# Side-chain replacements in a minibinder against an Actibacterium Nudix hydrolase domain-containing protein

The target was a Nudix hydrolase domain-containing protein from Actibacterium.

Target sequence: MTDRAAFAAIGALPERIEFEAAIVIARDSSDRILMQLRDDIPKIAAPGMWCLFGGGQEGQETLAQAAQREFWEETGVMLGPDELSPFARIATAARPDGVLYAYQSLRLLTPDAIKLGEGAGFAFLTASQIENLPVVRSSRLVIEHFFSQL

Starting binder sequence: IKVILRRYTDELVVEFIGEDDENEIIVYFPADGSKYPSSLELAINQYANYTGDDDIDYEVIEIEDE

Modelled complex:
């Protein structure tokens, strides 16, 4: 499918894509971004850093289905297909020849909607806080692009 | 920095307050304690680095919410 073209590229992408995952930009009514604080475990990617929720495709899933499933597993929130809007795609250093596809949630969330299923914790962070905390680079760049469009 | 820790039945809510109101952060942790205290310690260290203030004053408030 060519629906990957709906995601605006941020920077250079690999010529051969060997890994694809979806991430989700979700915000509250004050434009704070929902972020995961990753477990500080040496064997996982980006231990102890903040990142967007999301994950890789499984089986025969579309990217949208992966976004819905991973977001639900990690936050307890089930976003409908009409609530996910393709936003951006970016190469990730976490996997060789990997690309992350960022959706934005059209539904605004609040902390009480979240039932954390993965990671150490979560917060809704302002742009300034994201700029100054240890945020995973791909998440940081996607979020910076998001705020530049507002 | 001031750290206000509120314990609820279902969650641990940690408020980090610097001298700048724009720097307030509220972090939510699972109540089951599986990530506490190492995750709280991590968040405190990150916030201290962010504010540049390593003089941390804890306040623990126990909240009954059922």
């Amino acid at each position: 499918m060519t629906d990957r073209a709906a995601f605006a590229a941020i920077g250079a992408l690999p010529e051969r894509i060997e890994f694809e995952a979806a991430i989700v930009i979700a915000r509250d009514s004050s434009d704070r971004i929902l972020m995961q604080l990753r477990d500080d475990i040496p064997k996982i990617a980006a231990p102890g850093m903040w990142c967007l929720f999301g994950g890789g495709q499984e089986g025969q899933e579309t990217l949208a289905q992966a976004a819905q499933r991973e977001f639900w597993e990690e936050t307890g929130v089930m976003l409908g297909p009409d609530e996910l809007s393709p936003f951006a795609r970016i190469a990730t250093a976490a996997r060789p020849d990997g690309v992350l596809y960022a959706y934005q949630s059209l539904r605004l969330l609040t902390p009480d909607a979240i039932k954390l299923g993965e990671g150490a914790g979560f917060a809704f962070l302002t742009a300034s806080q994201i700029e100054n905390l240890p945020v995973v680079r791909s998440s940081r760049l996607v979020i910076e692009h998001f705020f530049s469009q507002l | 920095i001031k750290v206000i820790l509120r314990r609820y039945t279902d969650e641990l809510v940690v408020e980090f307050i610097g001298e700048d109101d724009e720097n307030e952060i509220i972090v939510y942790f699972p109540a089951d304690g599986s990530k506490y205290p190492s995750s709280l310690e991590l968040a405190i260290n990150q916030y201290a680095n962010y504010t540049g203030d390593d003089d941390i004053d804890y306040e623990v408030i126990e909240i009954e919410d059922e």

All structures and effects described here came from computation, and none was measured experimentally.

## Round 1: Pro30Phe and Leu42Ala

Together, Pro30Phe and Leu42Ala were predicted to diminish binding greatly. Binder Pro30, in the third strand, had rested on target Leu116, and Leu42, in the first helix, on target Asp40 and Gly48. The variant could not be placed reliably on the target. A bulky ring may have crowded the first site, or alanine may have underfilled the second.

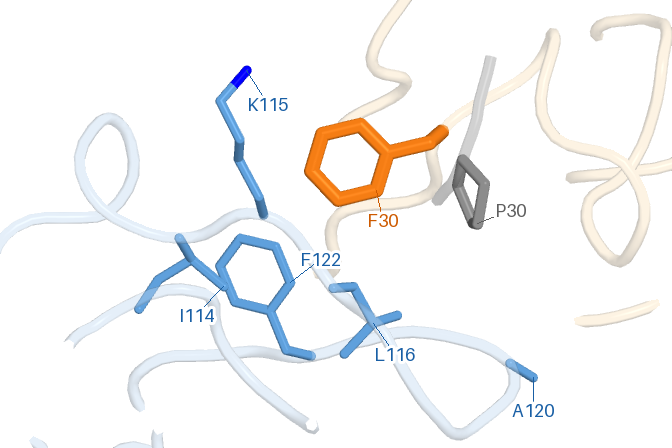
Pro30Phe near target Leu116, Ala120 and Phe122, with the old side chain gray, the new one orange and target residues blue. Here and below, any dashes link polar atoms that lie close in one sampled model; the text goes by what most predictions agree on, which may be fewer bonds.

## Round 2: Tyr28Trp, Phe29Trp and Lys35Met

The predicted effect of these replacements was negative. Binder Tyr28 had lain against target Pro111 and Phe122, with a backbone hydrogen bond to the latter, while Phe29 only grazed the target. Methionine could not keep the salt bridge from helical Lys35 to target Asp39. No dependable complex emerged, so the cause remained uncertain.

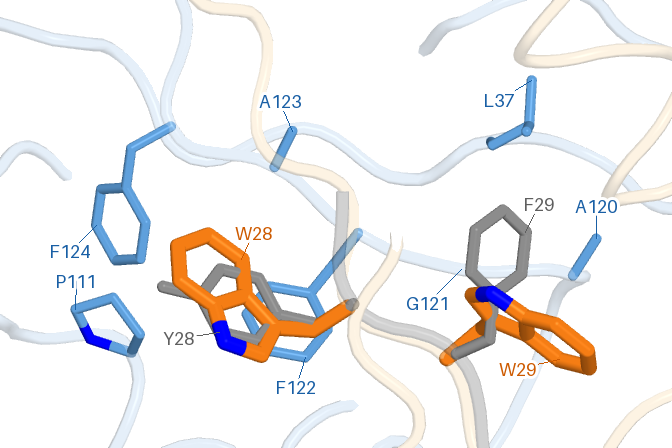
Tyr28Trp and Phe29Trp near target Leu37, Pro111 and Phe122.

## Round 3: Glu24Asn and Tyr28Val

This pair was computed to be favorable and became the baseline. Binder loop residue 24 kept its backbone hydrogen bond to target Gln129. Val28 retained both the backbone bond and the packing with target Phe122 but no longer reached Pro111, and binder Lys35 left target Ala120. The contacts did not explain the gain.

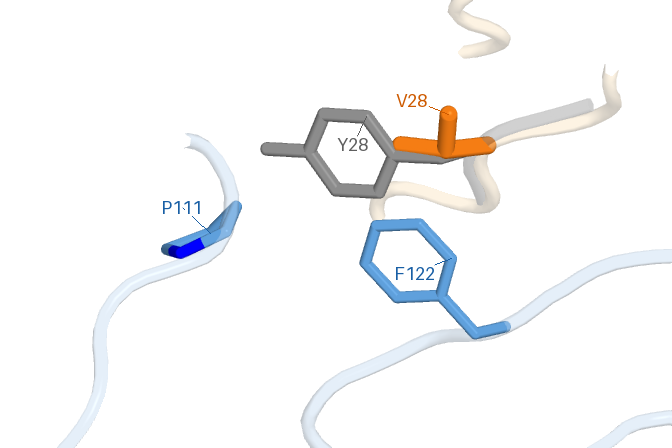
Tyr28Val beside target Pro111 and Phe122.

## Round 4: Asn23Asp, Val28Tyr and Pro30Arg

The combination was predicted to be very harmful, and no trustworthy binding mode was found. Binder Asn23 had only brushed target Gln129, and tyrosine had already fitted at position 28. Suspicion therefore fell on Pro30Arg, which exchanged a rigid nonpolar ring beside target Leu116 for a flexible, charged chain.

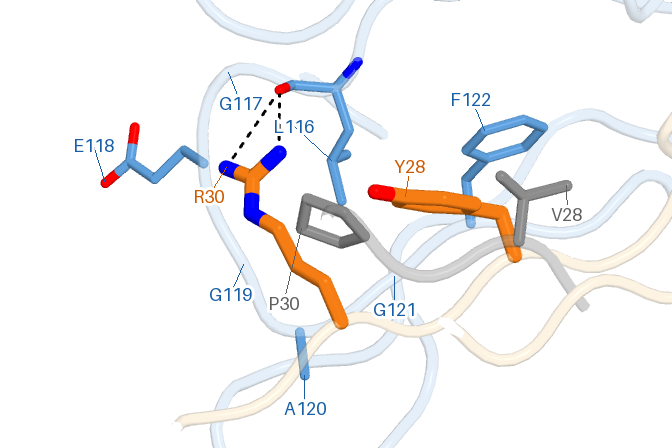
Val28Tyr and Pro30Arg near target Leu116, Ala120 and Phe122.

## Round 5: Glu22Leu, Ile25Ser and Val27Gly

These replacements had a strongly negative predicted effect. Binder Glu22 had been peripheral, but in the strand Ile25 had covered target Leu125 and Gln129, and Val27 had met target Trp50. Serine and glycine removed nonpolar surface and favor strands less, which may explain why the placement of the binder became uncertain.

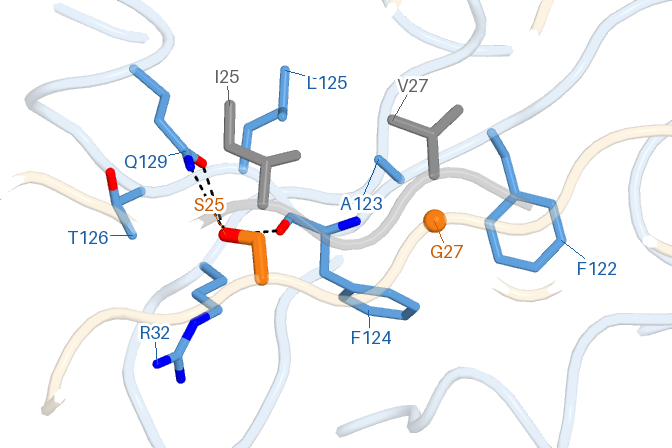
Ile25Ser and Val27Gly near target Phe122, Leu125 and Gln129.

## Round 6: Ile25Pro and Val28Tyr

Ile25Pro with Val28Tyr was computed to be highly unfavorable, with no reliable model of the complex. Proline lacks a backbone amide hydrogen and could have distorted the strand where binder Ile25 had met target Leu125 and Gln129. It was a likelier cause than the restored tyrosine.

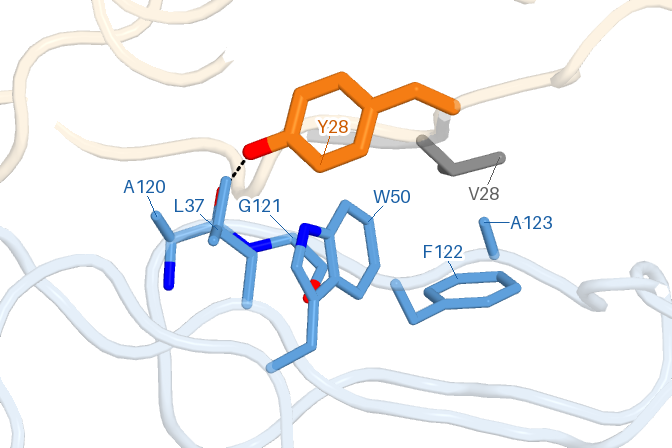
Val28Tyr near target Trp50, Phe122 and Ala123.

## Round 7: Phe29Ile and Glu41His

The two replacements were predicted to boost binding and joined the baseline. Binder Ile29 only skimmed target Ala120 and Gly121, and helical position 41 made no lasting contact before or after. Elsewhere, binder Ser39 gained packing and a hydrogen bond with target Ala120, and the backbone of binder Glu22 bonded to target Gln129. Binder Ile25 lost target Leu125, and the Lys35 salt bridge opened. A smaller residue at 29 may have let the helix settle differently, although neither replacement was tested alone.

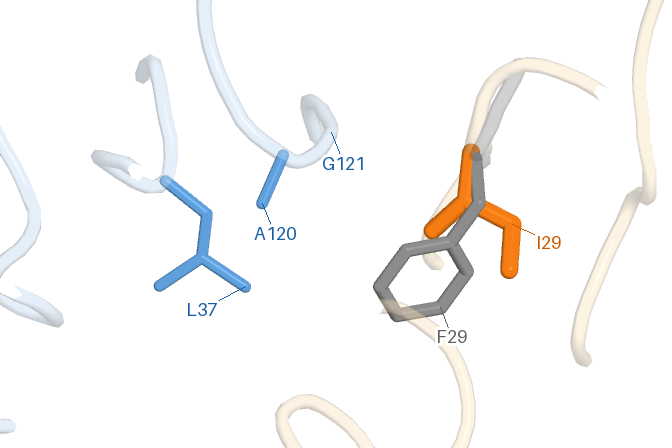
Phe29Ile beside target Leu37, Ala120 and Gly121.

## Round 8: Pro30Arg and Tyr47Phe

This pair was predicted to diminish binding sharply and yielded no credible complex. Binder Tyr47, in the helix, had made no persistent target contact. Loss of the proline against target Leu116 was the more plausible cause, though the tyrosine hydroxyl could have mattered within the binder.

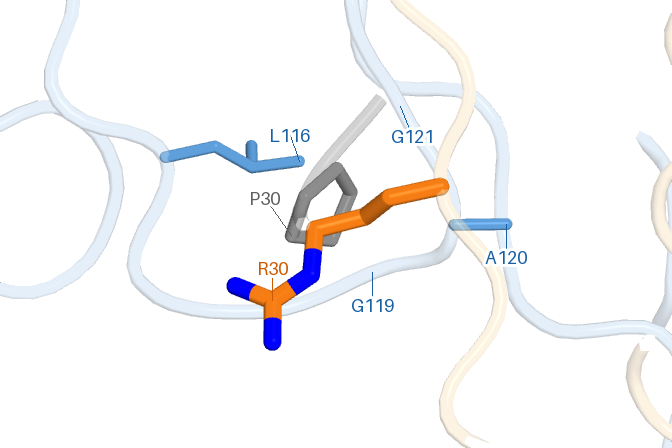
Pro30Arg near target Leu116, Gly119 and Ala120.

## Round 9: Ile26Arg and Tyr50Lys

The predicted effect was markedly negative. Binder position 26 stayed at the fringe of the interface. The ring of binder Tyr50 had spanned target Gln129, Asn132 and Leu133, whereas lysine met only Asn132, suggesting that this helical site needed a broad side chain. Binder Glu22 also lost its bond to target Gln129, and Gln46 its packing on target Leu37.

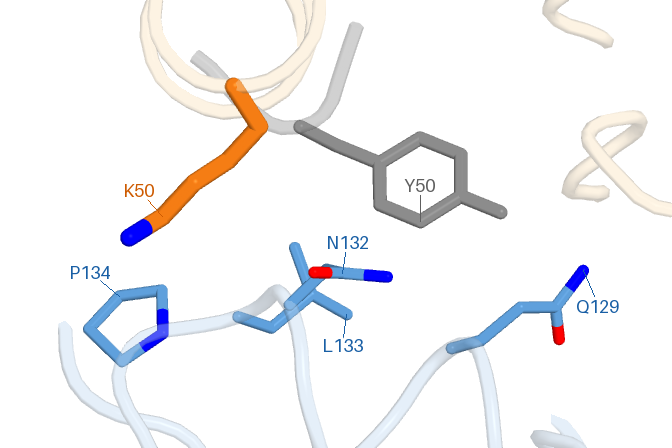
Tyr50Lys beside target Gln129, Asn132 and Leu133.

## Round 10: Val28Tyr and Pro30Arg

Together these were computed to be very unfavorable. Binder Tyr28 regained target Pro111, Arg30 kept Leu116 and added a backbone bond to target Ala120, and the Lys35 salt bridge returned. However, binder Glu22 and Ser39 lost their hydrogen bonds to the target. This trade did not readily explain so large a decline.

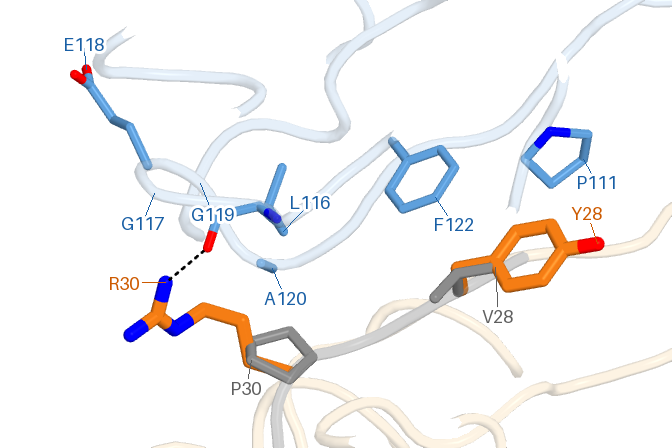
Val28Tyr and Pro30Arg near target Pro111, Leu116, Ala120 and Phe122.

## Round 11: Ile26Met and Pro30Ala

These replacements were predicted to be severely harmful, and the binder found no convincing position. Binder Ile26 had only lightly touched target Phe122 to Phe124. Alanine offered target Leu116 less surface than proline and freed the backbone, while methionine may have stabilized the strand less than isoleucine.

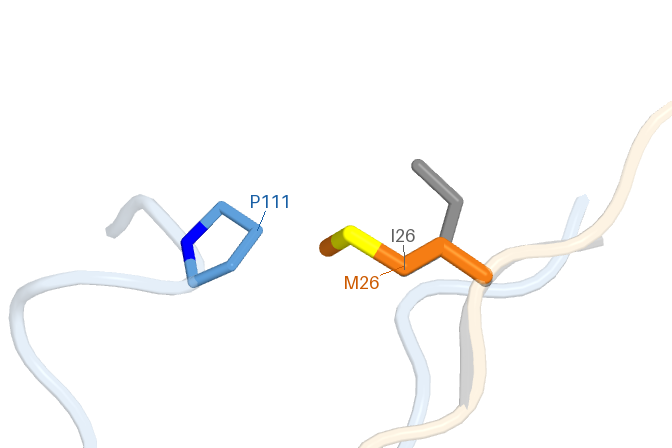
Ile26Met with target Pro111.

## Round 12: Asn23Asp, Val28Tyr and Ser38Arg

This combination was predicted to be helpful and became the baseline. Binder Tyr28 again covered target Pro111 and Phe122, while Asp23 stayed marginal and helical Arg38 had no stable contact. Binder Ile25 recovered target Leu125, and Lys35 bound both target Asp39 and the Gly119 backbone, although binder Ser39 lost its hydrogen bond. No single replacement could be credited, but the result suggested that Tyr28 had not by itself caused the earlier declines.

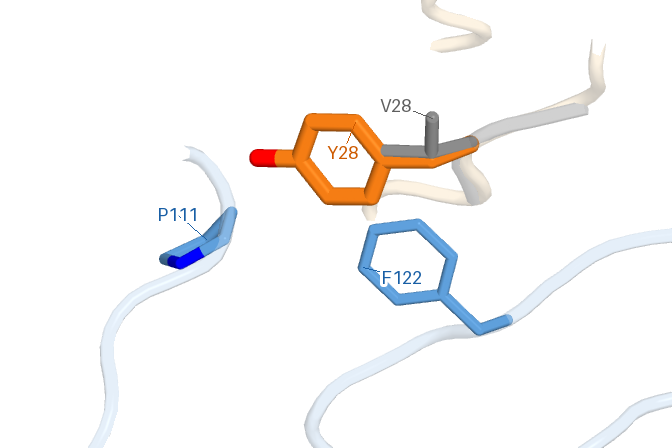
Val28Tyr beside target Pro111 and Phe122.

## Round 13: Ile29Phe and Pro30Arg

The pair was computed to be unfavorable. Binder Phe29 remained marginal, while Arg30 left target Leu116 and hydrogen-bonded to the backbones of target Gly117, Gly119 and Ala120. Binder Lys35 lost both its polar links, and Ser39 its packing on target Ala120. The arginine may have displaced the lysine from this loop.

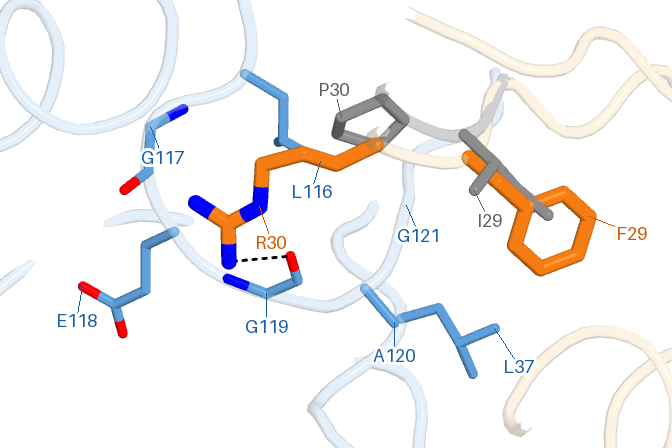
Ile29Phe and Pro30Arg near target Leu37 and the Leu116 to Gly121 segment.

## Round 14: Pro30Arg, Ser34Pro and Tyr47Phe

A large negative effect was predicted for this set. Binder Arg30 bonded to the backbone of the target's Leu116 loop, Phe47 reached target Leu133, and Arg38 formed a salt bridge with target Asp40. Binder position 34 stayed off the interface. The gains apparently did not offset losing the proline packing, the polar links of binder Lys35 and the Glu22 backbone bond.

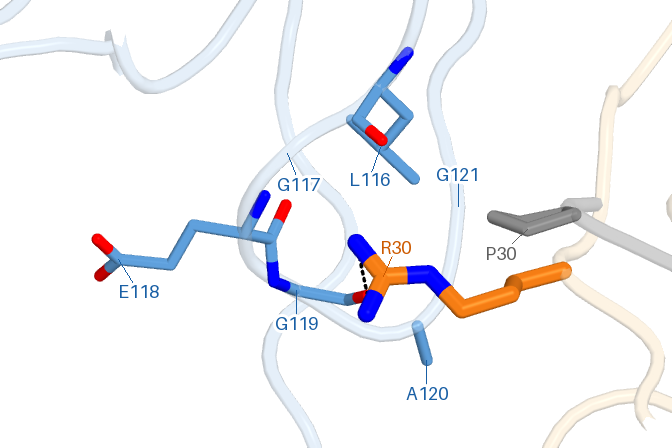
Pro30Arg beside target Leu116, Gly119 and Ala120.

## Round 15: Ser34Pro and Tyr50Ala

These replacements were predicted to diminish binding. Binder Ala50 kept only target Asn132, giving up Gln129 and Leu133 as lysine had. This again pointed to the value of the ring, although Pro34, which had no steady target contact, could have altered the helix.

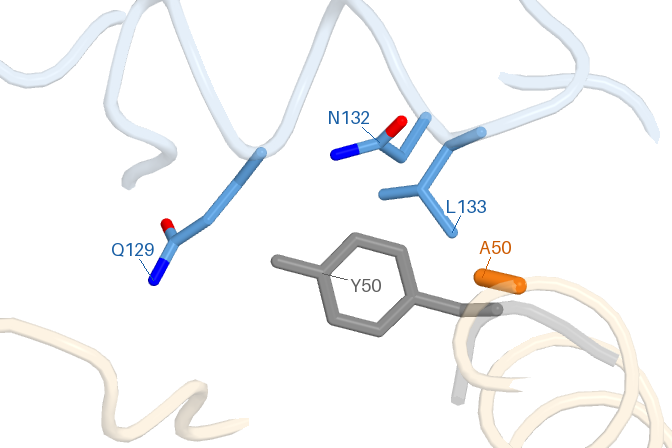
Tyr50Ala beside target Gln129, Asn132 and Leu133.

## Round 16: Ile29Phe, Gly33Ala and Ser34Pro

The set was predicted to be harmful. Binder Phe29 now packed against target Leu37, but binder Leu42 lost that same partner. Binder Arg38 met target Asp40, while Lys35 lost target Gly119 and Ser39 lost Ala120. Positions 33 and 34 stayed clear of the target, so either they or the larger ring may have shifted the helix.

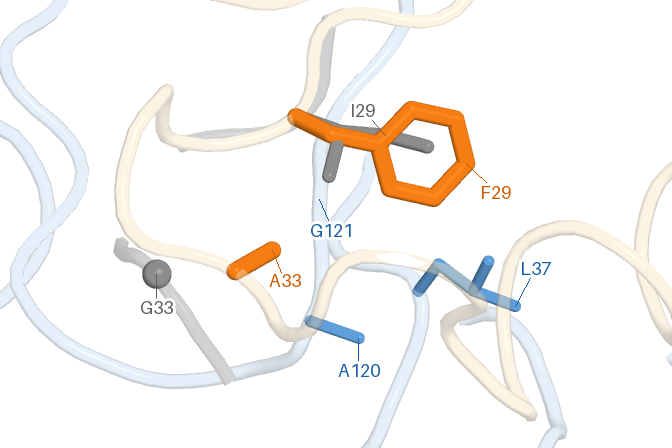
Ile29Phe and Gly33Ala near target Leu37, Ala120 and Gly121.

## Round 17: Lys35Asp, Gln46Tyr and Tyr50Ser

These helix replacements were computed to be strongly unfavorable. Binder Asp35, now sharing the charge of target Asp39, made no stable contact. Tyr46 packed on target Gly48 and Pro134 but lacked the glutamine's hydrogen bonds to Gly48 and Trp50. Binder Ser50 bonded to the backbone of target Asn132 but abandoned Gln129 and Leu133. Each loss may have contributed.

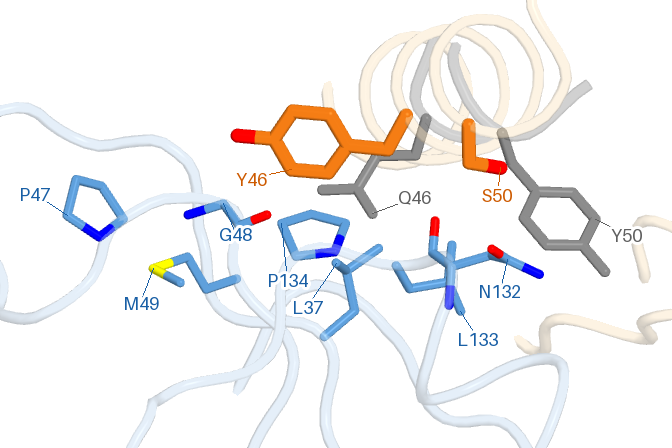
Gln46Tyr and Tyr50Ser near target Gly48, Asn132, Leu133 and Pro134.

## Final design and target preferences

The best design was the round 12 baseline, which carried Asn23Asp, Glu24Asn, Phe29Ile, Ser38Arg and Glu41His, with Tyr28 restored. It was predicted to bind far better than the starting design, and its interface was modelled with confidence.

Final binder sequence: IKVILRRYTDELVVEFIGEDDEDNIIVYIPADGSKYPRSLHLAINQYANYTGDDDIDYEVIEIEDE

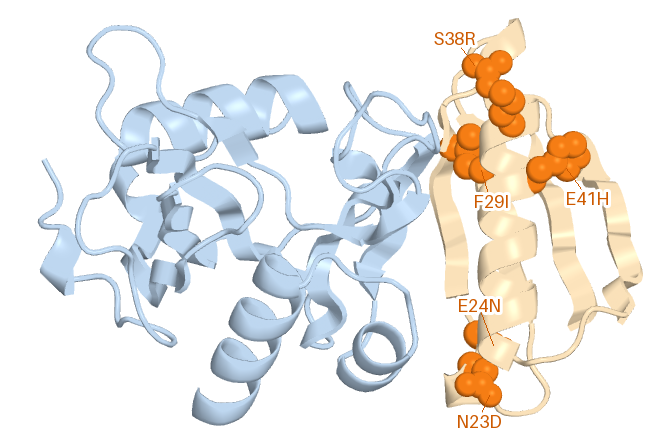
The final complex, with the target pale blue, the binder pale orange and side chains that differ from the start as orange spheres.

The predictions favored a binder strand whose backbone paired with target Phe122 at position 28, where tyrosine or valine both served. Along that strand they favored branched nonpolar Ile25 and Val27 against target Leu125 and Trp50, isoleucine over larger rings at 29, and Pro30 against target Leu116. The preceding binder loop held target Gln129 through the backbone at positions 22 and 24.

In the binder helix, the models favored positively charged Lys35 near target Asp39, small Ser39 against Ala120, and nonpolar Leu42 against Leu37, Asp40 and Gly48. They also favored hydrogen-bonding Gln46 at target Gly48 and Trp50, and aromatic Tyr50 across Gln129, Asn132 and Leu133.

The predictions argued against replacing binder Pro30, even with an arginine that added hydrogen bonds, and against giving up Ile25, the Lys35 charge or the Tyr50 ring. Because replacements were always combined, these preferences were inferred from recurring patterns and not from isolated changes.